# Substitutions in a minibinder against a Maribacter STAS/SEC14 domain protein

The target was a STAS/SEC14 domain-containing protein from Maribacter.

Target sequence: MDIKFKRDQDFLYVDVVGSFDLDSFITLLRRIGSEDNDMIIIDATDLQGTDISYDIRYELVVAAKEYLNEETKYAVVWPPKDINNFIISNLNRFGVTIQIFPKLAKAKKWLLSLS

Starting binder sequence: MTKREKLLAALAILIKWSKEMLKQQAEKVKAAKKAGSELYEKYKRQYGEMAAGRKRAIAKYKALQ

Structure prediction before any mutation:
Amino acid sequence: MDIKFKRDQDFLYVDVVGSFDLDSFITLLRRIGSEDNDMIIIDATDLQGTDISYDIRYELVVAAKEYLNEETKYAVVWPPKDINNFIISNLNRFGVTIQIFPKLAKAKKWLLSLS
Amino acid sequence: MTKREKLLAALAILIKWSKEMLKQQAEKVKAAKKAGSELYEKYKRQYGEMAAGRKRAIAKYKALQ
């Protein structure tokens, strides 16, 4: 799993490519949770292995709650066929501002609407 | 809150919420089986994964107490 950071005036972009790996994704959550940004986009459009099993989804919720910042707004771009709300719904219950999208343009629009 | 307290709170909510999600998933499995839906195997697989994940969350919760 390969991760590239890119920044513009509004967003920190995190491009995630290769194949899904739980340990690498937890490391990503820790890294972005320490970033001093108002709006972060995790773009997994080109990531493979994105039909994540539910037992792994529990691990991701716990890790994201531990590391993600309640004051930062997160948008996740995910392959449309594999989107579901399990992780997002749980994180919103913990006060994390996070949402999942099939396309980057929708993620940007949503984040800008929060300001 | 301490890191341990935050993790316990997260696990407690997951354990509680996933119980309701399992009930809803069981109804989806039952309905798909009756309908002869091609989604039956997918929903059954997802139920098994959700049950396994919940079992692990409970074990983690107990270990951290």
């Amino acid at each position: 799993m390969d991760i590239k950071f890119k920044r513009d005036q509004d967003f920190l972009y995190v491009d995630v490519v290769g194949s899904f790996d739980l340990d690498s994704f937890i490391t990503l959550l820790r890294r972005i949770g320490s970033e001093d940004n108002d709006m972060i986009i995790i773009d997994a459009t080109d990531l493979q292995g994105t039909d994540i099993s539910y037992d792994i989804r529990y691990e991701l919720v716990v890790a994201a709650k531990e590391y993600l910042n309640e004051e930062t707004k997160y948008a996740v771009v995910w392959p449309p066929k594999d989107i579901n709300n399990f992780i997002i719904s749980n994180l919103n219950r913990f006060g994390v501002t996070i949402q999942i999208f099939p396309k980057l343009a929708k993620a940007k629009k949503w984040l800008l609407s929060l300001s | 809150m301490t890191k341990r307290e935050k993790l316990l709170a997260a696990l407690a909510i997951l354990i509680k919420w996933s119980k309701e999600m399992l009930k809803q998933q069981a109804e989806k499995v039952k309905a798909a089986k009756k309908a002869g839906s091609e989604l039956y195997e997918k929903y059954k697989r997802q139920y098994g994964e959700m049950a396994a994940g919940r079992k692990r969350a409970i074990a983690k919760y107990k270990a951290l107490q």

All structures and effects on binding described here were computed, and none was measured.

## A10V

A10, on the binder's first helix, rested against target K65 and F94. Replacing it with valine was expected to leave affinity about the same, so alanine stayed. Valine kept those neighbours and also reached target V62, suggesting that there was room for a slightly larger side chain but little to gain from it.

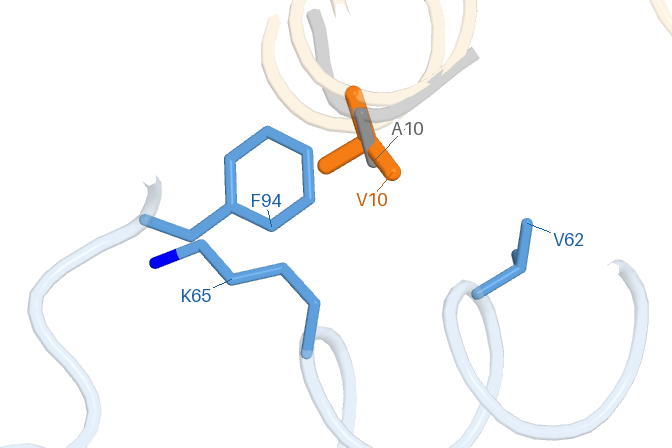
Binder substitution A10V beside target V62, K65 and F94, with the old side chain gray, the new one orange and target residues blue. Each close-up shows one of several predicted models, with close polar atoms joined by dashes; some don't hold up in repeat predictions, and the text doesn't count them.

## K6E

Binder K6, a first-helix residue with no consistent target contact, became glutamate. This charge reversal was expected to enhance affinity greatly, and the variant became the best design so far.

The contacts did not readily explain the gain, since E6 lay near the similarly charged target E70. Elsewhere, binder R56 gained a salt bridge to target E59 and a hydrogen bond to the target's D55 backbone, and binder W17 met target F86. Binder L14 lost target V61 and N90, and the binder's M50 backbone lost its hydrogen bond to target Y58.

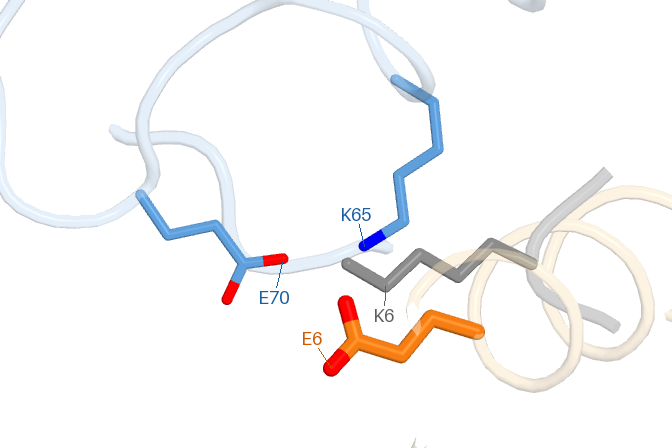
Binder substitution K6E with target K65 and E70.

## E49R

On the binder's second helix, E49 lay against target S53 and Y54 and hydrogen-bonded to the Y54 backbone. Arginine here was expected to reduce affinity sharply and was not kept. The binder could no longer be placed reliably on the target. Possibly the site needed a hydrogen-bond acceptor, which arginine's side chain could not supply.

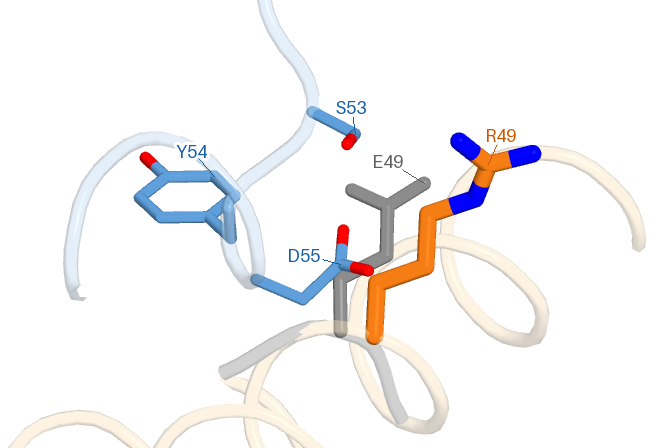
Binder substitution E49R with target S53, Y54 and D55.

## A10L

Leucine replaced binder A10, the small residue facing target K65 and F94. A large reduction in affinity was expected, and alanine remained.

Leucine additionally reached target V61 and V62, and binder E6 formed a salt bridge with target K65. However, binder L11 and K60 lost target V62, and binder R54 lost target Y58. Given that valine had been tolerated, leucine probably exceeded the available space and shifted the helices.

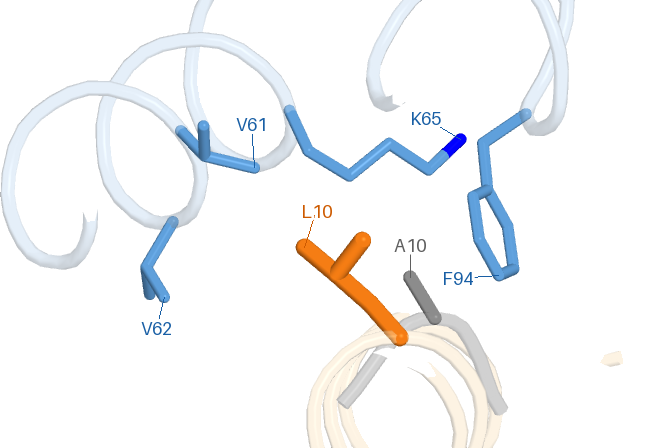
Binder substitution A10L among target V61, V62, K65 and F94.

## L14Y and A52G

This variant put tyrosine at binder L14, which contacted target Y58 from the first helix, and glycine at binder A52, which grazed target D55 from the second. Together they were expected to reduce affinity greatly, and neither was retained. No dependable binding arrangement emerged. The ring may have crowded the interface, or glycine may have destabilized its helix, but the effects could not be separated.

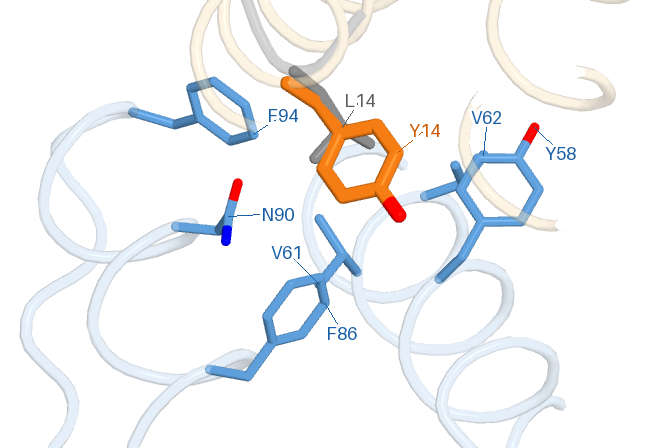
Binder substitution L14Y with target Y58, V61, V62, F86, N90 and F94.

## L14F

Binder L14, next to target Y58, was then changed alone to phenylalanine. This too was expected to reduce affinity severely, so leucine stayed. The modelled complex was again uncertain. An aromatic ring was thus sufficient for the loss, even without tyrosine's hydroxyl or the accompanying glycine, probably because it fitted poorly into a space suited to leucine.

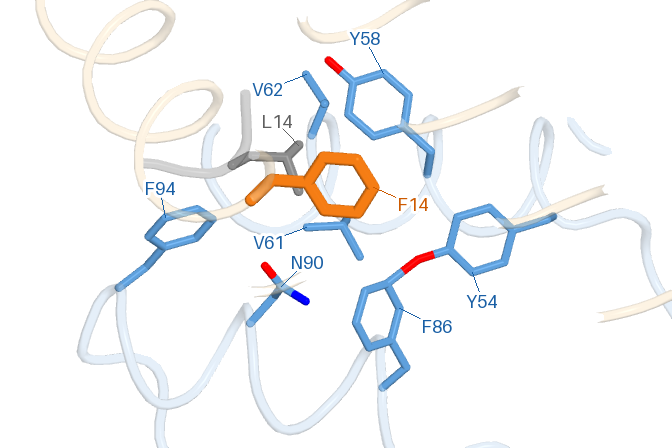
Binder substitution L14F with target Y54, Y58, V61, V62, F86, N90 and F94.

## G53W and R54L

Neighbours on the binder's second helix changed together: G53, in marginal contact with target D55 and Y58, became tryptophan, and R54, which leaned on target Y58, became leucine. The pair was expected to reduce affinity markedly and was dropped.

The prediction gave no trustworthy placement. Glycine may have let the helix approach closely where tryptophan could not, although removing the arginine could also have mattered.

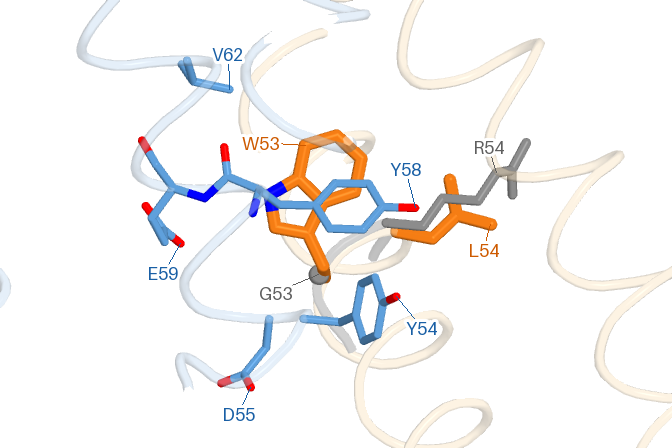
Binder substitutions G53W and R54L, overlaid on the earlier design's pose, with target Y54, D55, Y58, E59 and V62.

## E49L

Leucine took the place of binder E49, which touched target S53 and Y54 and hydrogen-bonded to the latter's backbone. The expected result was a large reduction in affinity, and glutamate was retained. Leucine only brushed target S53, Y54 and D55. As with arginine, the likely problem was a side chain unable to accept the hydrogen bond.

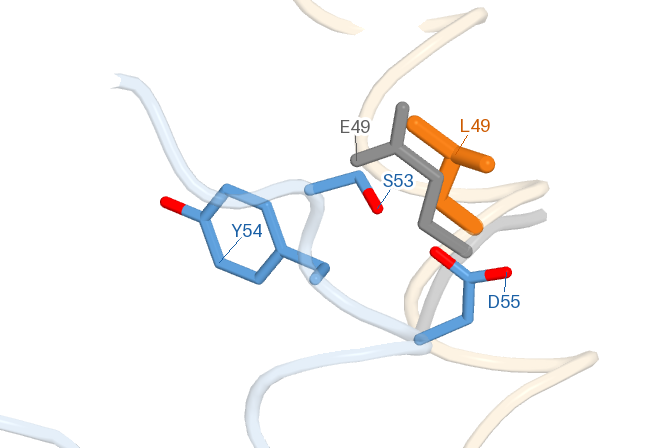
Binder substitution E49L with target S53, Y54 and D55.

## A10K and G53V

Binder A10, against target K65 and F94, became lysine, while binder G53, skimming target D55 and Y58, became valine. These substitutions were expected to reduce affinity greatly, leaving the K6E variant as the best design so far.

The binder's position was unresolved. Both substitutions added bulk where space seemed limited, and lysine could also have repelled target K65, but neither was tested alone.

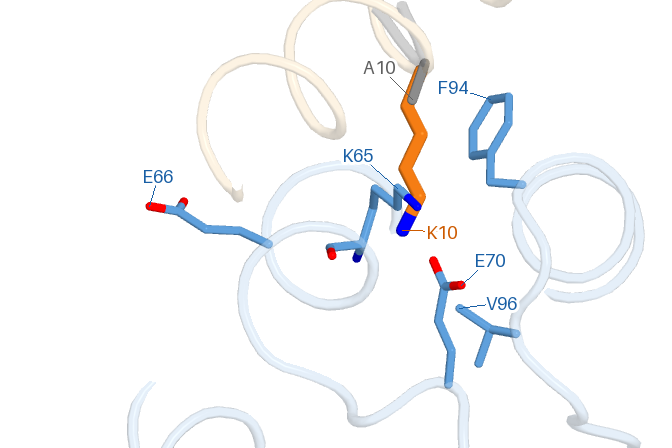
Binder substitution A10K, superimposed on the earlier design's pose, with target K65, E66, E70, F94 and V96.

## L7M

L7, early in the binder's first helix, lay against target K65 and E66. Methionine in its place was expected to enhance affinity, and it was carried forward with K6E.

M7 kept those contacts and extended to target V62, perhaps because its flexible, unbranched chain reached this nonpolar surface more easily. Other contacts shifted too: binder S18 gained a hydrogen bond to target Y58, while binder L11, W17 and K60 lost interactions with target V62, F86 and E66, respectively.

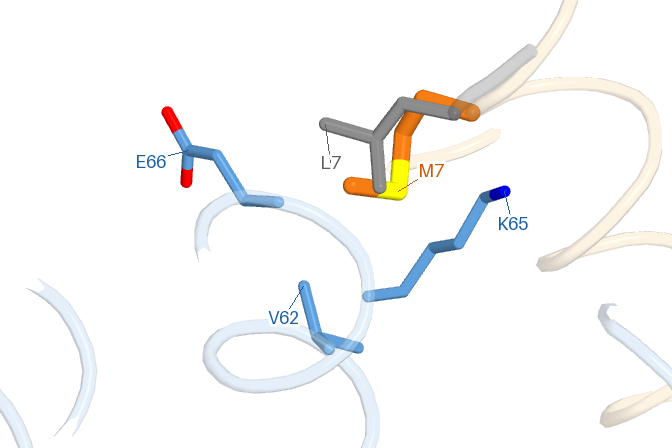
Binder substitution L7M with target V62, K65 and E66.

## S18R

Binder S18, on the first helix, touched target Y58 and hydrogen-bonded to it. Substituting arginine was expected to reduce affinity substantially, so serine stayed.

Arginine still touched Y58 and formed a salt bridge with target D55, but the hydrogen bond disappeared. Binder M7, A10 and M21 also lost target V62, K65 and F86, respectively. The long side chain probably displaced the helix, at a cost that new polar contacts did not repay.

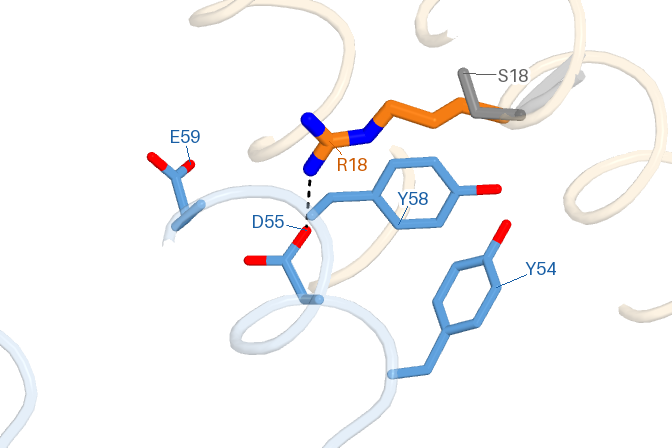
Binder substitution S18R, with the old binder overlaid on the new pose, beside target Y54, D55, Y58 and E59.

## R56W

On the second helix, binder R56 made salt bridges with target D55 and E59 and a hydrogen bond to the D55 backbone. Exchanging it for tryptophan was expected to enhance affinity. The best design so far now carried K6E, L7M and R56W.

The ring lay across target Y58, E59 and V62. Binder E49 gained a hydrogen bond from its backbone to that of target D55, while binder S18 lost its bond to target Y58. Covering this partly nonpolar surface was plausibly worth more than salt bridges that competed with water.

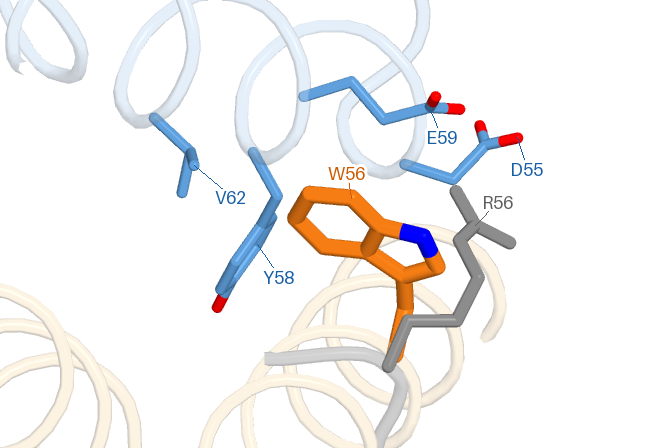
Binder substitution R56W with target D55, Y58, E59 and V62.

## M21F

Phenylalanine replaced binder M21, which contacted target Y58 and F86 from the first helix. Little change in affinity was expected, and methionine remained. The ring kept target F86 and traded Y58 for Y54, apparently exchanging one hydrophobic contact for a comparable one.

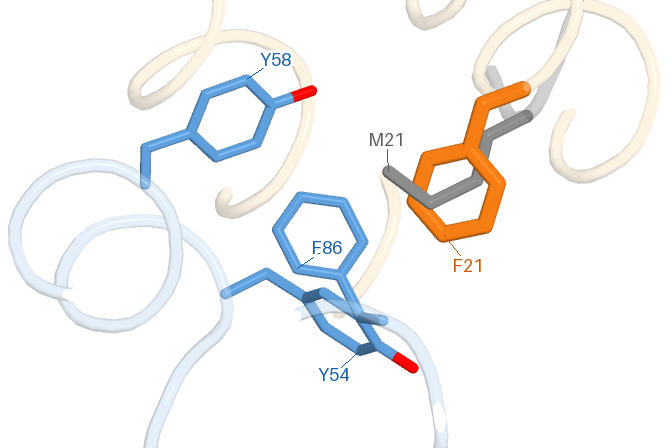
Binder substitution M21F with target Y54, Y58 and F86.

## E49Q

Binder E49 now touched target S53 and Y54, hydrogen-bonded to the backbones of Y54 and D55, and sat near D55's negative charge. With glutamine here, affinity was expected to be essentially unchanged, and the substitution was not adopted.

Glutamine preserved the contacts with target S53 and Y54, including the hydrogen bond, while both the backbone bond and the charge conflict with D55 disappeared. Alongside the arginine and leucine variants, this suggested that an acceptor of suitable length mattered more than negative charge.

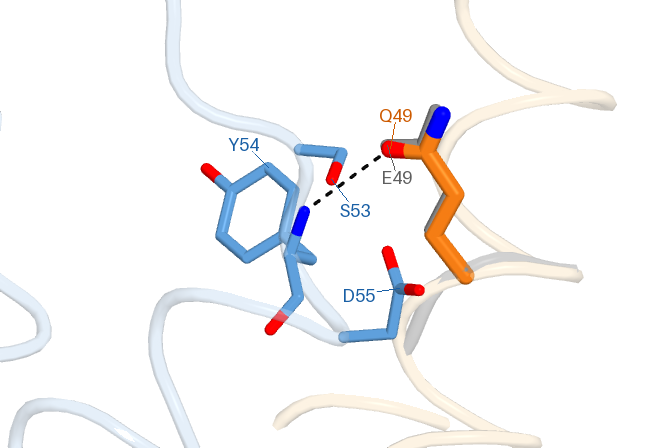
Binder substitution E49Q with target S53, Y54 and D55.

## I13M

I13, on the binder's first helix, rested on target F94. Methionine was expected neither to enhance nor to reduce affinity appreciably, so isoleucine was kept. M13 touched target R93 as well as F94, and either side chain seemed to cover the aromatic ring adequately.

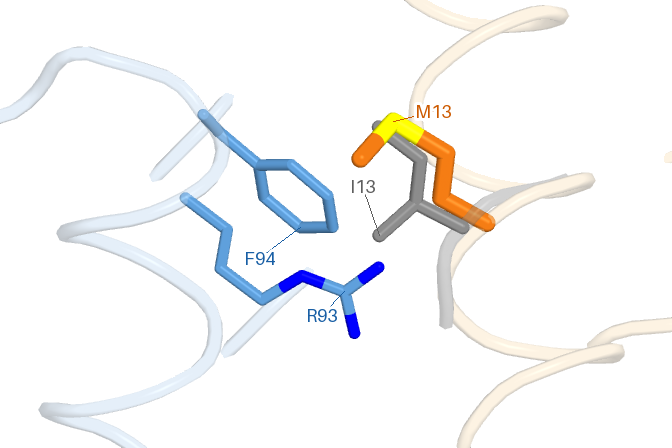
Binder substitution I13M with target R93 and F94.

## L14M and G53S

Binder L14, beside target Y58, became methionine, and binder G53, in light contact with target D55 and Y58, became serine. Although chemically modest, the pair was expected to reduce affinity greatly and was discarded.

No reliable complex was predicted, so contacts could not identify the cause. The result was consistent with tight shape requirements at either position, or at both.

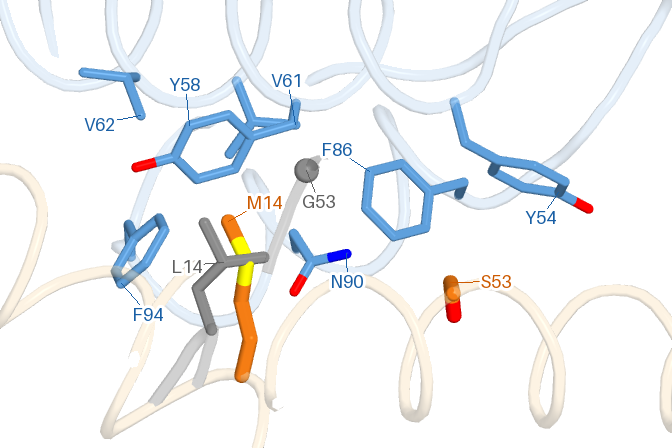
Binder substitutions L14M and G53S with target Y54, Y58, V61, V62, F86, N90 and F94.

## M7L and W17D

Binder M7, touching target V62, K65 and E66, reverted to leucine. Farther along the first helix, binder W17, which lay against target R93, became aspartate. The combination was expected to enhance affinity, and both substitutions were kept.

D17 formed a salt bridge with target R93, while L7 retained target K65 and E66 but lost V62. Binder K3 gained contact with target E66 and a hydrogen bond to the target's K65 backbone, and binder A10, R54 and K60 lost target K65, Y58 and V62, respectively. Charge pairing with R93 was a plausible source of the gain, but W17D was never tested alone.

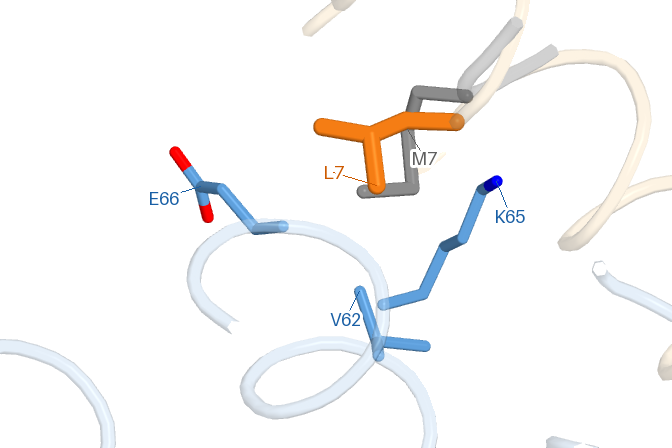
Binder substitution M7L with target V62, K65 and E66.

## The design with K6E, W17D and R56W

The best design overall differed from the start by K6E, W17D and R56W, which together were expected to enhance affinity greatly. Its interface was predicted with confidence.

Final binder sequence: MTKREELLAALAILIKDSKEMLKQQAEKVKAAKKAGSELYEKYKRQYGEMAAGRKWAIAKYKALQ

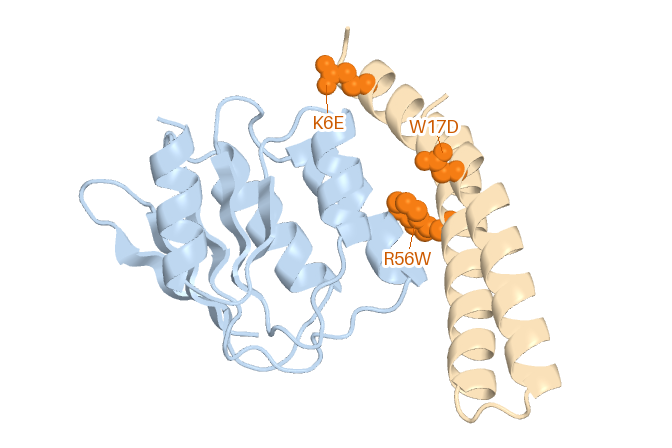
The whole final complex, with the target pale blue, the binder pale orange and the side chains changed by K6E, W17D and R56W as orange spheres.

## What the predictions favored

The predictions favored a closely fitted hydrophobic core on the binder's first helix. In the final complex, binder L14 contacted target Y58, V61, N90 and F94. Nearby, binder position 10 suited alanine or valine, and position 18 suited serine over arginine. Binder positions 13 and 21, covering target F94 and F86, each tolerated another hydrophobic side chain.

On the second helix, the models favored glutamate or glutamine at binder position 49, bonded to the target's Y54 backbone, and tryptophan at 56, covering target Y58, E59 and V62. The best design also placed acids at binder positions 6 and 17, ultimately paired with target K65 and R93, although the first bridge was not seen when K6E was introduced and the second came from a combined variant.

The predictions argued against leucine at binder position 10, an aromatic ring at 14, arginine at 18, and arginine or leucine at 49. Glycine remained the safest choice at 53, though it was only ever replaced alongside another residue. Extra contacts alone did not ensure higher predicted affinity, and added bulk was best avoided wherever small binder residues already sat close to the target.